# Fitting a nanobody to a GlcG/HbpS family protein

How does a binder hold a surface that mixes charged side chains, small hydrophobic patches and exposed loop backbone? Covering a polar group costs it the water around it, so each side chain has to offer something in return. This site, on a GlcG/HbpS family heme-binding protein from Mailhella, poses that problem for a nanobody.

Target sequence: MVDVTLYHSIRNILNSLDELAADGAPVCLAIMHNDGALAALLRMPGVPGRIEHMAKGKAYTSVKMGCTTSALHDRLVRENITLADFMDPGMTSMPGGVPLIDKEGGILLGIGVSGRTAAEDEVLALRIRDMLQNDLNK

Starting nanobody: EVQLVESGGGVVQPGGSLRLSCVASRIISSLNRVAWYRQTPGNQRDWLATILLDGYKQYADSVKGRFTVSRDNAKNTVYLQMNSLRPEDTALYYCRDRLPGYWGQGTLVTVSS

The predicted pose of the binder on its target:
């Protein structure tokens, strides 16, 4: 049961965030459902409140575009188009957003991490995606 | 509007290899999520592999270790490298862009002993 598995996996990620983020600056983690509604949000102590908005935007974008926000950035540069061309002010191409997919490529969740450099945010978001993906594959 | 065109099919002996290509017809294609399927007559399409824009990949158990999906974003192309081919791999092969959801005509792979 995908929904029940995701619920438990998200809870486990939230419970483990201190340990997952122990290698660097504290972060804000946002997880969004494929309908764009927030599934979870956890801002670690010391993270400024403004970082919450960016974490949510990264998660949102990964759901809407079905790709990492860094891959979206590379695509925008490659195709010589801008983020504004998508007419969605909630989107960002700042790295740190990662989608979770089912096997056939259907979007399940969006993961957004902020609080570090954009590259470091993405590393942590990818680790979280891998943990969630491993749980789904069990 | 986006169309995907499959190519690279052909006849090969068992144990042989083929590389299939999936090319988007328009530069603004999403290609954010591409999946490969195959179909034998009278059966449903079987999912084989998925690749995302960032290179994240998943494989069906039946092809894991023999098939590799890859992409060249500069060419707007996704590939399916098929190694150690078996007669049961004979099928019509399709790629599908998950965002628009269209199917092409496919490319035929025949593995003949």

Every structure and outcome here is a computer prediction, and none has been measured. Numbering runs sequentially along each chain, without an antibody scheme. Substitutions are always in the binder, and each mutant is compared with the parent, the best design so far.

## D54I

The binder's D54, in CDR2, rests against target T68. With D54I, is predicted binding tightened or loosened? Greatly loosened, by the look of it, so the parent stays. No reliable complex emerges, which suggests that a hydrocarbon cannot replace the carboxylate here.

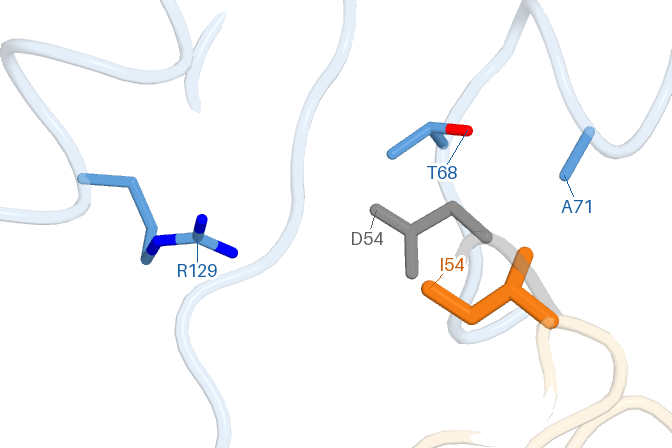
D54I near target T68, A71 and R129, with the old side chain gray, the new one orange and target residues blue. Here and below, any dashes link polar atoms that lie close in one sampled model; a bond that most other predictions lack is treated as absent in the text.

## D54G

Glycine removes the side chain that meets target T68. Is the binder improved by D54G? It appears not; predicted binding worsens sharply and the mutant is dropped. Its placement is again uncertain. Excess bulk cannot explain this loss, so aspartate probably contributes something of its own.

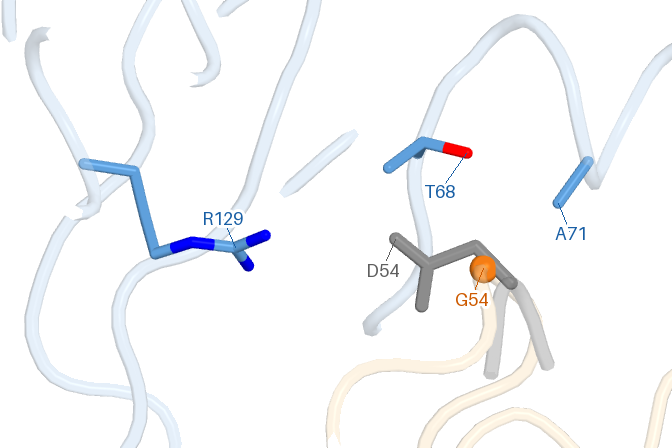
D54G, overlaid on the parent's pose, near target T68, A71 and R129.

## L99Q

The binder's L99, in CDR3, has no lasting contact with the target. Does L99Q enhance predicted binding? Yes, and this mutant becomes the parent. Q99 only grazes target K64 and M65. An amide may suit this partly exposed edge better than leucine does.

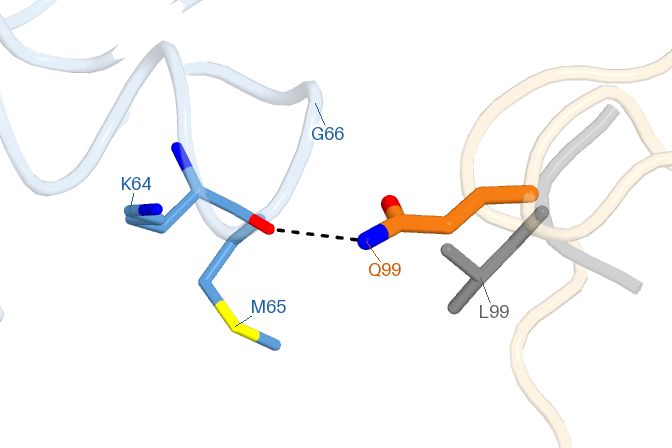
L99Q near target K64, M65 and G66.

## P100R

Next along CDR3, P100 also makes no consistent target contact. Is modelled binding enhanced by P100R? Yes, and the substitution is kept. R100 finds no regular partner either, but the binder's S30 now touches target R75 and forms a backbone hydrogen bond with E79. Removing proline may let the binder settle differently, though the local contacts offer no explanation.

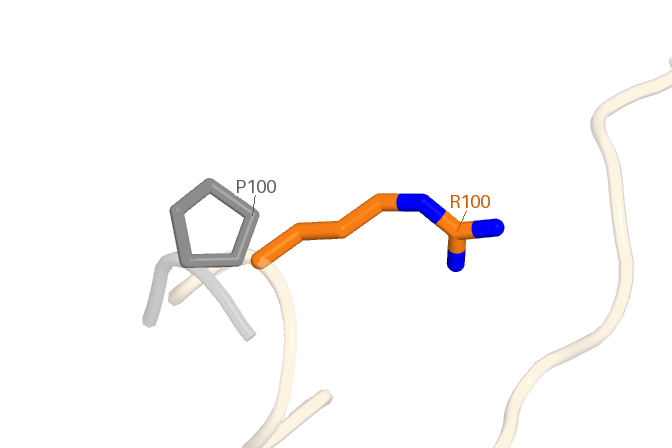
P100R, with no target residue close enough to draw.

## R98K

R98, in CDR3, hydrogen-bonds to the backbone of target E104 and lies against E104 and G105. Is R98K predicted to be the better binder? No, it is comparable, and the parent stays. Lysine keeps the backbone bond and the G105 contact, while gains and losses elsewhere seem to cancel. Either long, basic donor apparently serves.

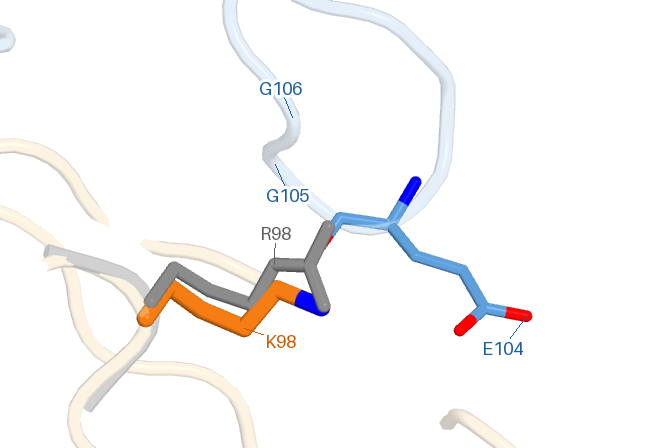
R98K near target E104, G105 and G106.

## N32W+Q58Y

In CDR1, N32 hydrogen-bonds to the backbone of target M65. In CDR2, Q58 bonds to target Q133 and the D102 backbone. With N32W+Q58Y, is predicted binding tightened or loosened? Much loosened, it seems, and the pair is discarded. The model cannot place this mutant with confidence. The rings may crowd the interface, but neither can be blamed individually.

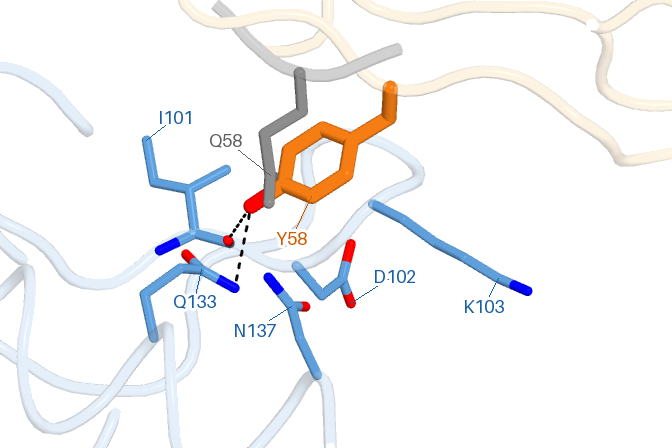
Q58Y near target I101, D102, K103, Q133 and N137.

## Q58N

Asparagine shortens the amide that links target D102 and Q133 by one methylene. Is the binder improved by Q58N? It appears not; predicted binding worsens, so Q58 stays. N58 leans on target K103 and makes neither original hydrogen bond. The likely shortfall is reach, since the functional group is unchanged.

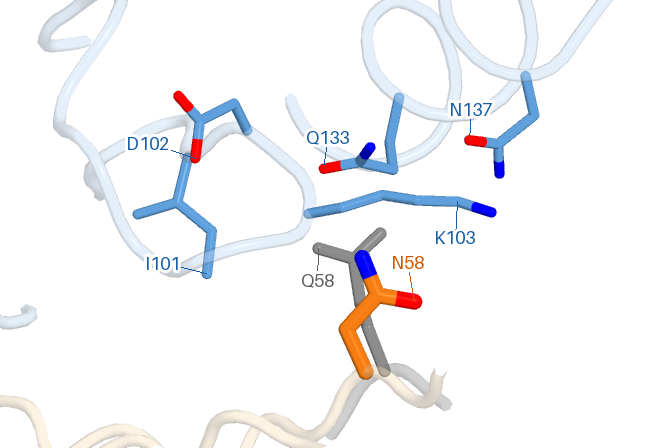
Q58N near target I101, D102, K103, Q133 and N137.

## D54V

Valine puts a small, branched hydrocarbon where D54 meets target T68. Does D54V enhance predicted binding? No, it reduces it severely and is set aside. As with isoleucine and glycine, no dependable pose results. All three lack the carboxylate, which points to polarity or charge as the requirement.

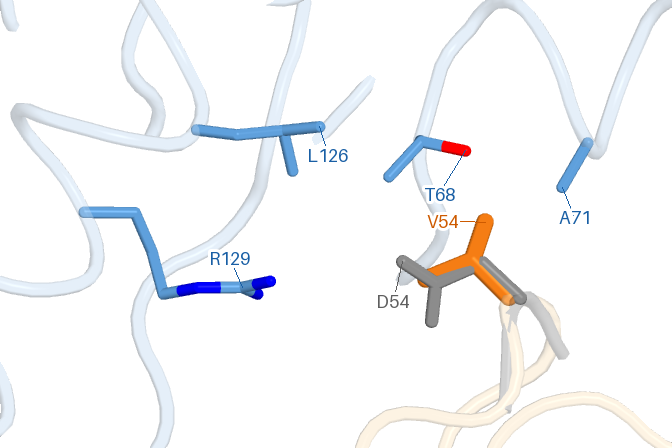
D54V, overlaid on the parent's pose, near target T68, A71, L126 and R129.

## L53M

L53, in CDR2, sits on target C67 and A71. Is modelled binding enhanced by L53M? No, it is essentially unaltered, and leucine stays. Methionine covers the same patch and reaches target R75, and new hydrogen bonds appear elsewhere, without net benefit. The patch seems to accept either hydrophobic chain.

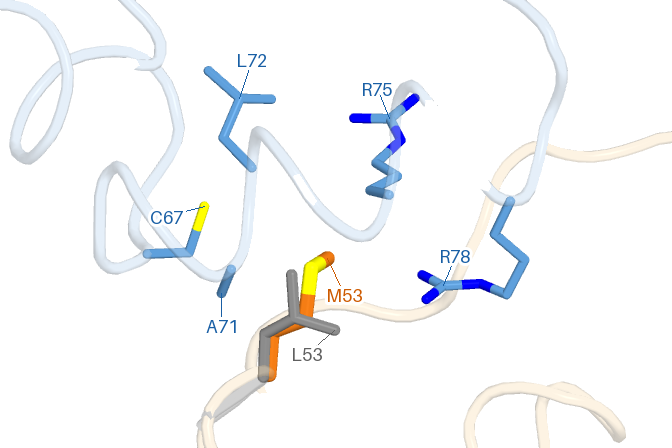
L53M near target C67, A71, L72, R75 and R78.

## N32L

Leucine has a shape like that of N32, but lacks the amide that bonds to the backbone of target M65. Is N32L predicted to be the better binder? Yes, and it becomes the parent. L32 lies against target R75, plausibly along its hydrocarbon stem. The binder's S30 gains a hydrogen bond to target E79, and T50 gains one to the E104 backbone, while Y37 loses its bond to E104. The benefit may come from both the new packing and this rearrangement.

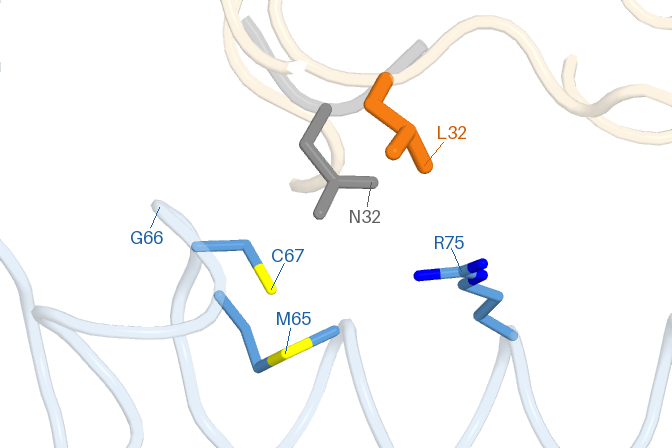
N32L near target M65, G66, C67 and R75.

## S30A+Y56D

S30, in CDR1, hydrogen-bonds to target E79, and Y56, in CDR2, lies against target I101 and R129. With S30A+Y56D, is predicted binding tightened or loosened? Loosened, by the look of it, so the parent stays. A30 merely brushes target R75 and E79, D56 keeps no stable contact, and the binder's D54 slips off T68. Losing the hydroxyl, the ring or both could be responsible.

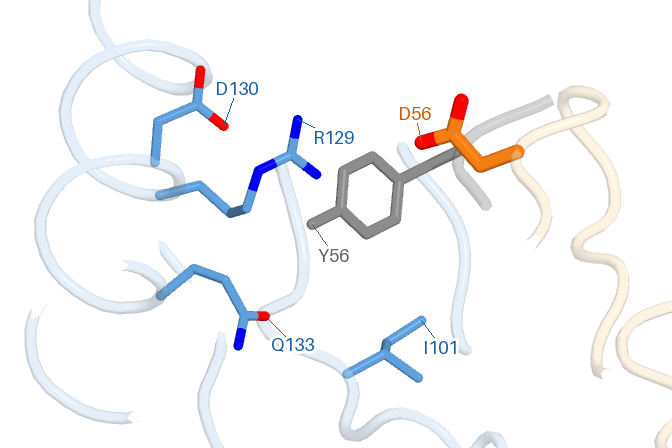
Y56D near target I101, R129, D130 and Q133.

## R33Y+Y56D

R33, in CDR1, bonds to the backbone of target G105 and touches I107, while Y56 covers target I101 and R129. Is the binder improved by R33Y+Y56D? It appears not; predicted binding worsens greatly and the pair is dropped. No trustworthy pose remains. Both mutants carrying Y56D lose ground, which casts suspicion on it, but it is never tested alone.

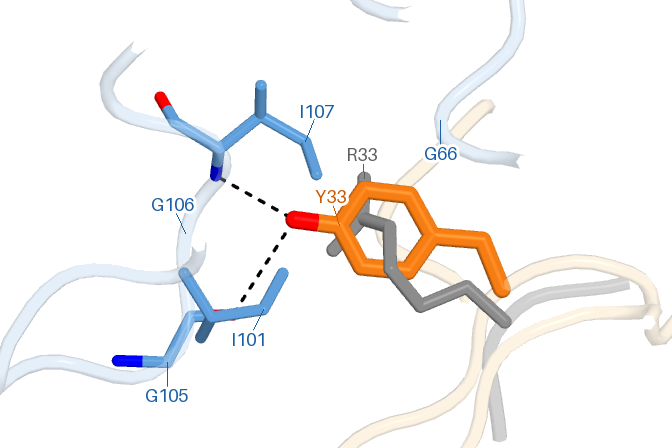
R33Y near target G66, I101, G105, G106 and I107.

## S30R

Arginine replaces the small hydroxyl that bonds to target E79 with a long cation. Does S30R enhance predicted binding? No, it reduces it sharply, and S30 stays. R30 forms a salt bridge with E79, but also comes close to the positive charge of target R78. Repulsion and added bulk probably outweigh the ion pair.

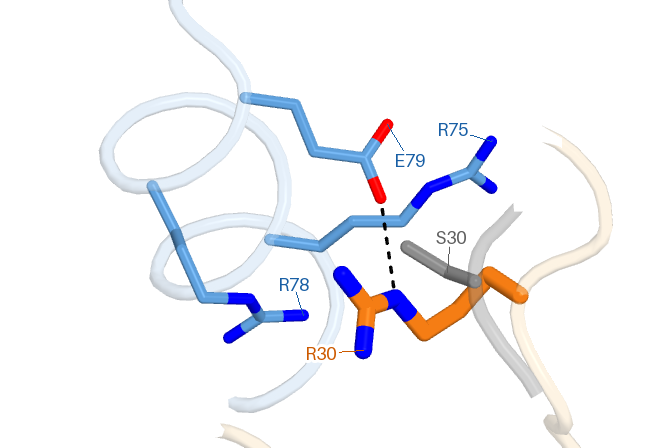
S30R near target R75, R78 and E79.

## Q58D

In this parent, Q58 touches target I101 and hydrogen-bonds to Q133 and the backbones of D102 and K103. Is modelled binding enhanced by Q58D? No, it is greatly diminished, so Q58 stays. D58 trades that network for a salt bridge with K103, and the binder's T50 loses its hold on E104 and G105. Aspartate is short, like asparagine, and also cannot donate hydrogen bonds, which may explain the larger loss.

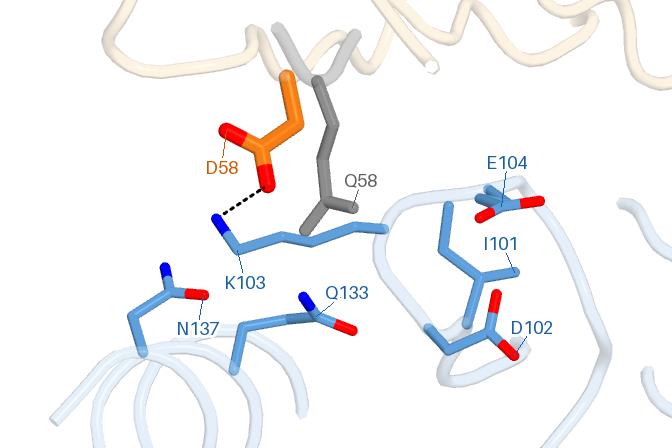
Q58D near target I101, D102, K103, E104, Q133 and N137.

## D54E+R98K

D54 rests on target T68, and R98 bonds to the backbone of target E104. Is D54E+R98K predicted to be the better binder? Yes, and both substitutions are kept. E54 still touches T68 and adds a hydrogen bond to its backbone, while K98 preserves the E104 bond. R98K alone was neutral, so the longer acid is the likelier source of the gain. That comparison used an earlier parent, however, and D54E is never isolated.

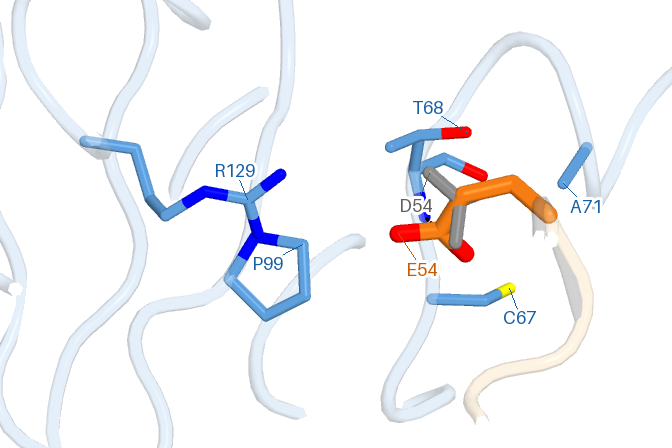
D54E near target C67, T68, A71, P99 and R129.

## T50D

T50, in CDR2, hydrogen-bonds to the backbone of target E104 and sits against G105. With T50D, is predicted binding tightened or loosened? Far looser, by the look of it, and the parent stays. The model finds no convincing arrangement. A carboxylate is probably a poor match for backbone carbonyls and the acidic E104.

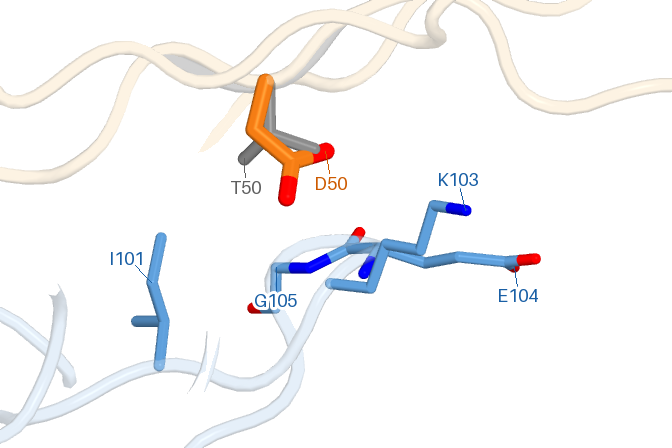
T50D, overlaid on the parent's pose, near target I101, K103, E104 and G105.

## T50Y

Tyrosine carries a hydroxyl on a much larger frame than the threonine that meets target E104 and G105. Is the binder improved by T50Y? It appears not; predicted binding worsens and T50 stays. Y50 spreads across target I101, K103, E104 and G105 but loses the backbone bond. The binder's Y56 and Q58 both leave I101, so the ring seems to displace useful neighbors.

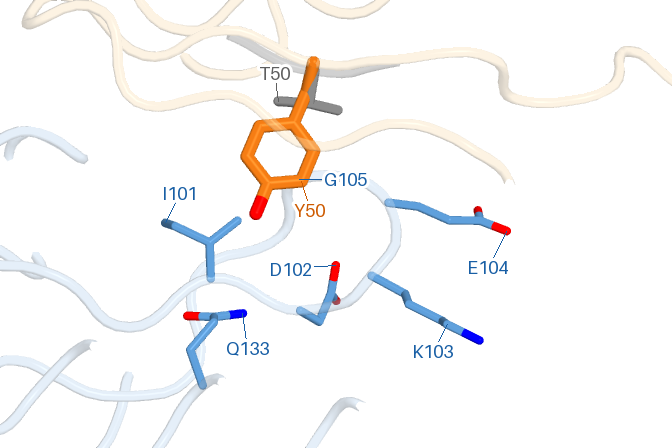
T50Y near target I101, D102, K103, E104, G105 and Q133.

## What the predictions favor

The best design carries N32L+D54E+R98K+L99Q+P100R. Its interface is modelled with confidence, and it is predicted to bind far better than the starting nanobody.

Final nanobody: EVQLVESGGGVVQPGGSLRLSCVASRIISSLLRVAWYRQTPGNQRDWLATILLEGYKQYADSVKGRFTVSRDNAKNTVYLQMNSLRPEDTALYYCRDKQRGYWGQGTLVTVSS

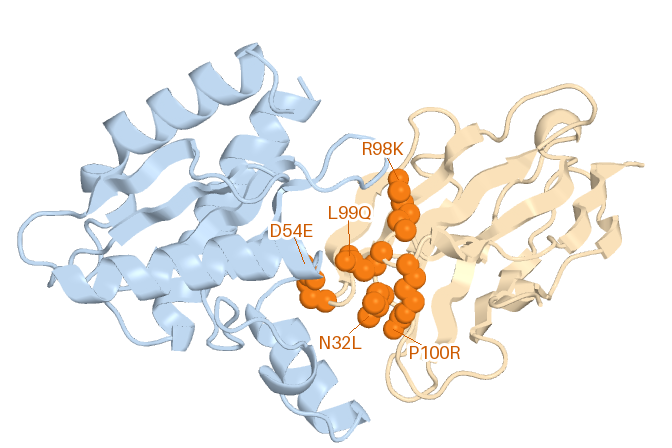
The final complex, with the target pale blue, the binder pale orange and side chains that differ from the start as orange spheres.

The predictions favor hydrogen bonds to the target's backbone from D102 to G105. These come from the binder's R33, W47, a compact T50, a full-length Q58, and lysine or arginine at 98. Binder position 54 seems to need an acid beside target T68, and position 30 suits serine, which can bond to both R78 and E79.

Nonpolar packing completes the site. The binder's L32 meets target R75, leucine or methionine at 53 covers C67 and A71, and L52 and Y56 cover I101. In CDR3, Q99 ends up bonded to the backbone of target K64, while the benefit of R100 remains unexplained, since it finishes near the like-charged R75.

The predictions disfavor glycine or branched hydrocarbons at binder position 54, shorter chains at 58, aspartate or a bulky ring at 50, and arginine at 30. A new salt bridge is not expected to pay when it brings a like charge close or replaces well-placed hydrogen bonds.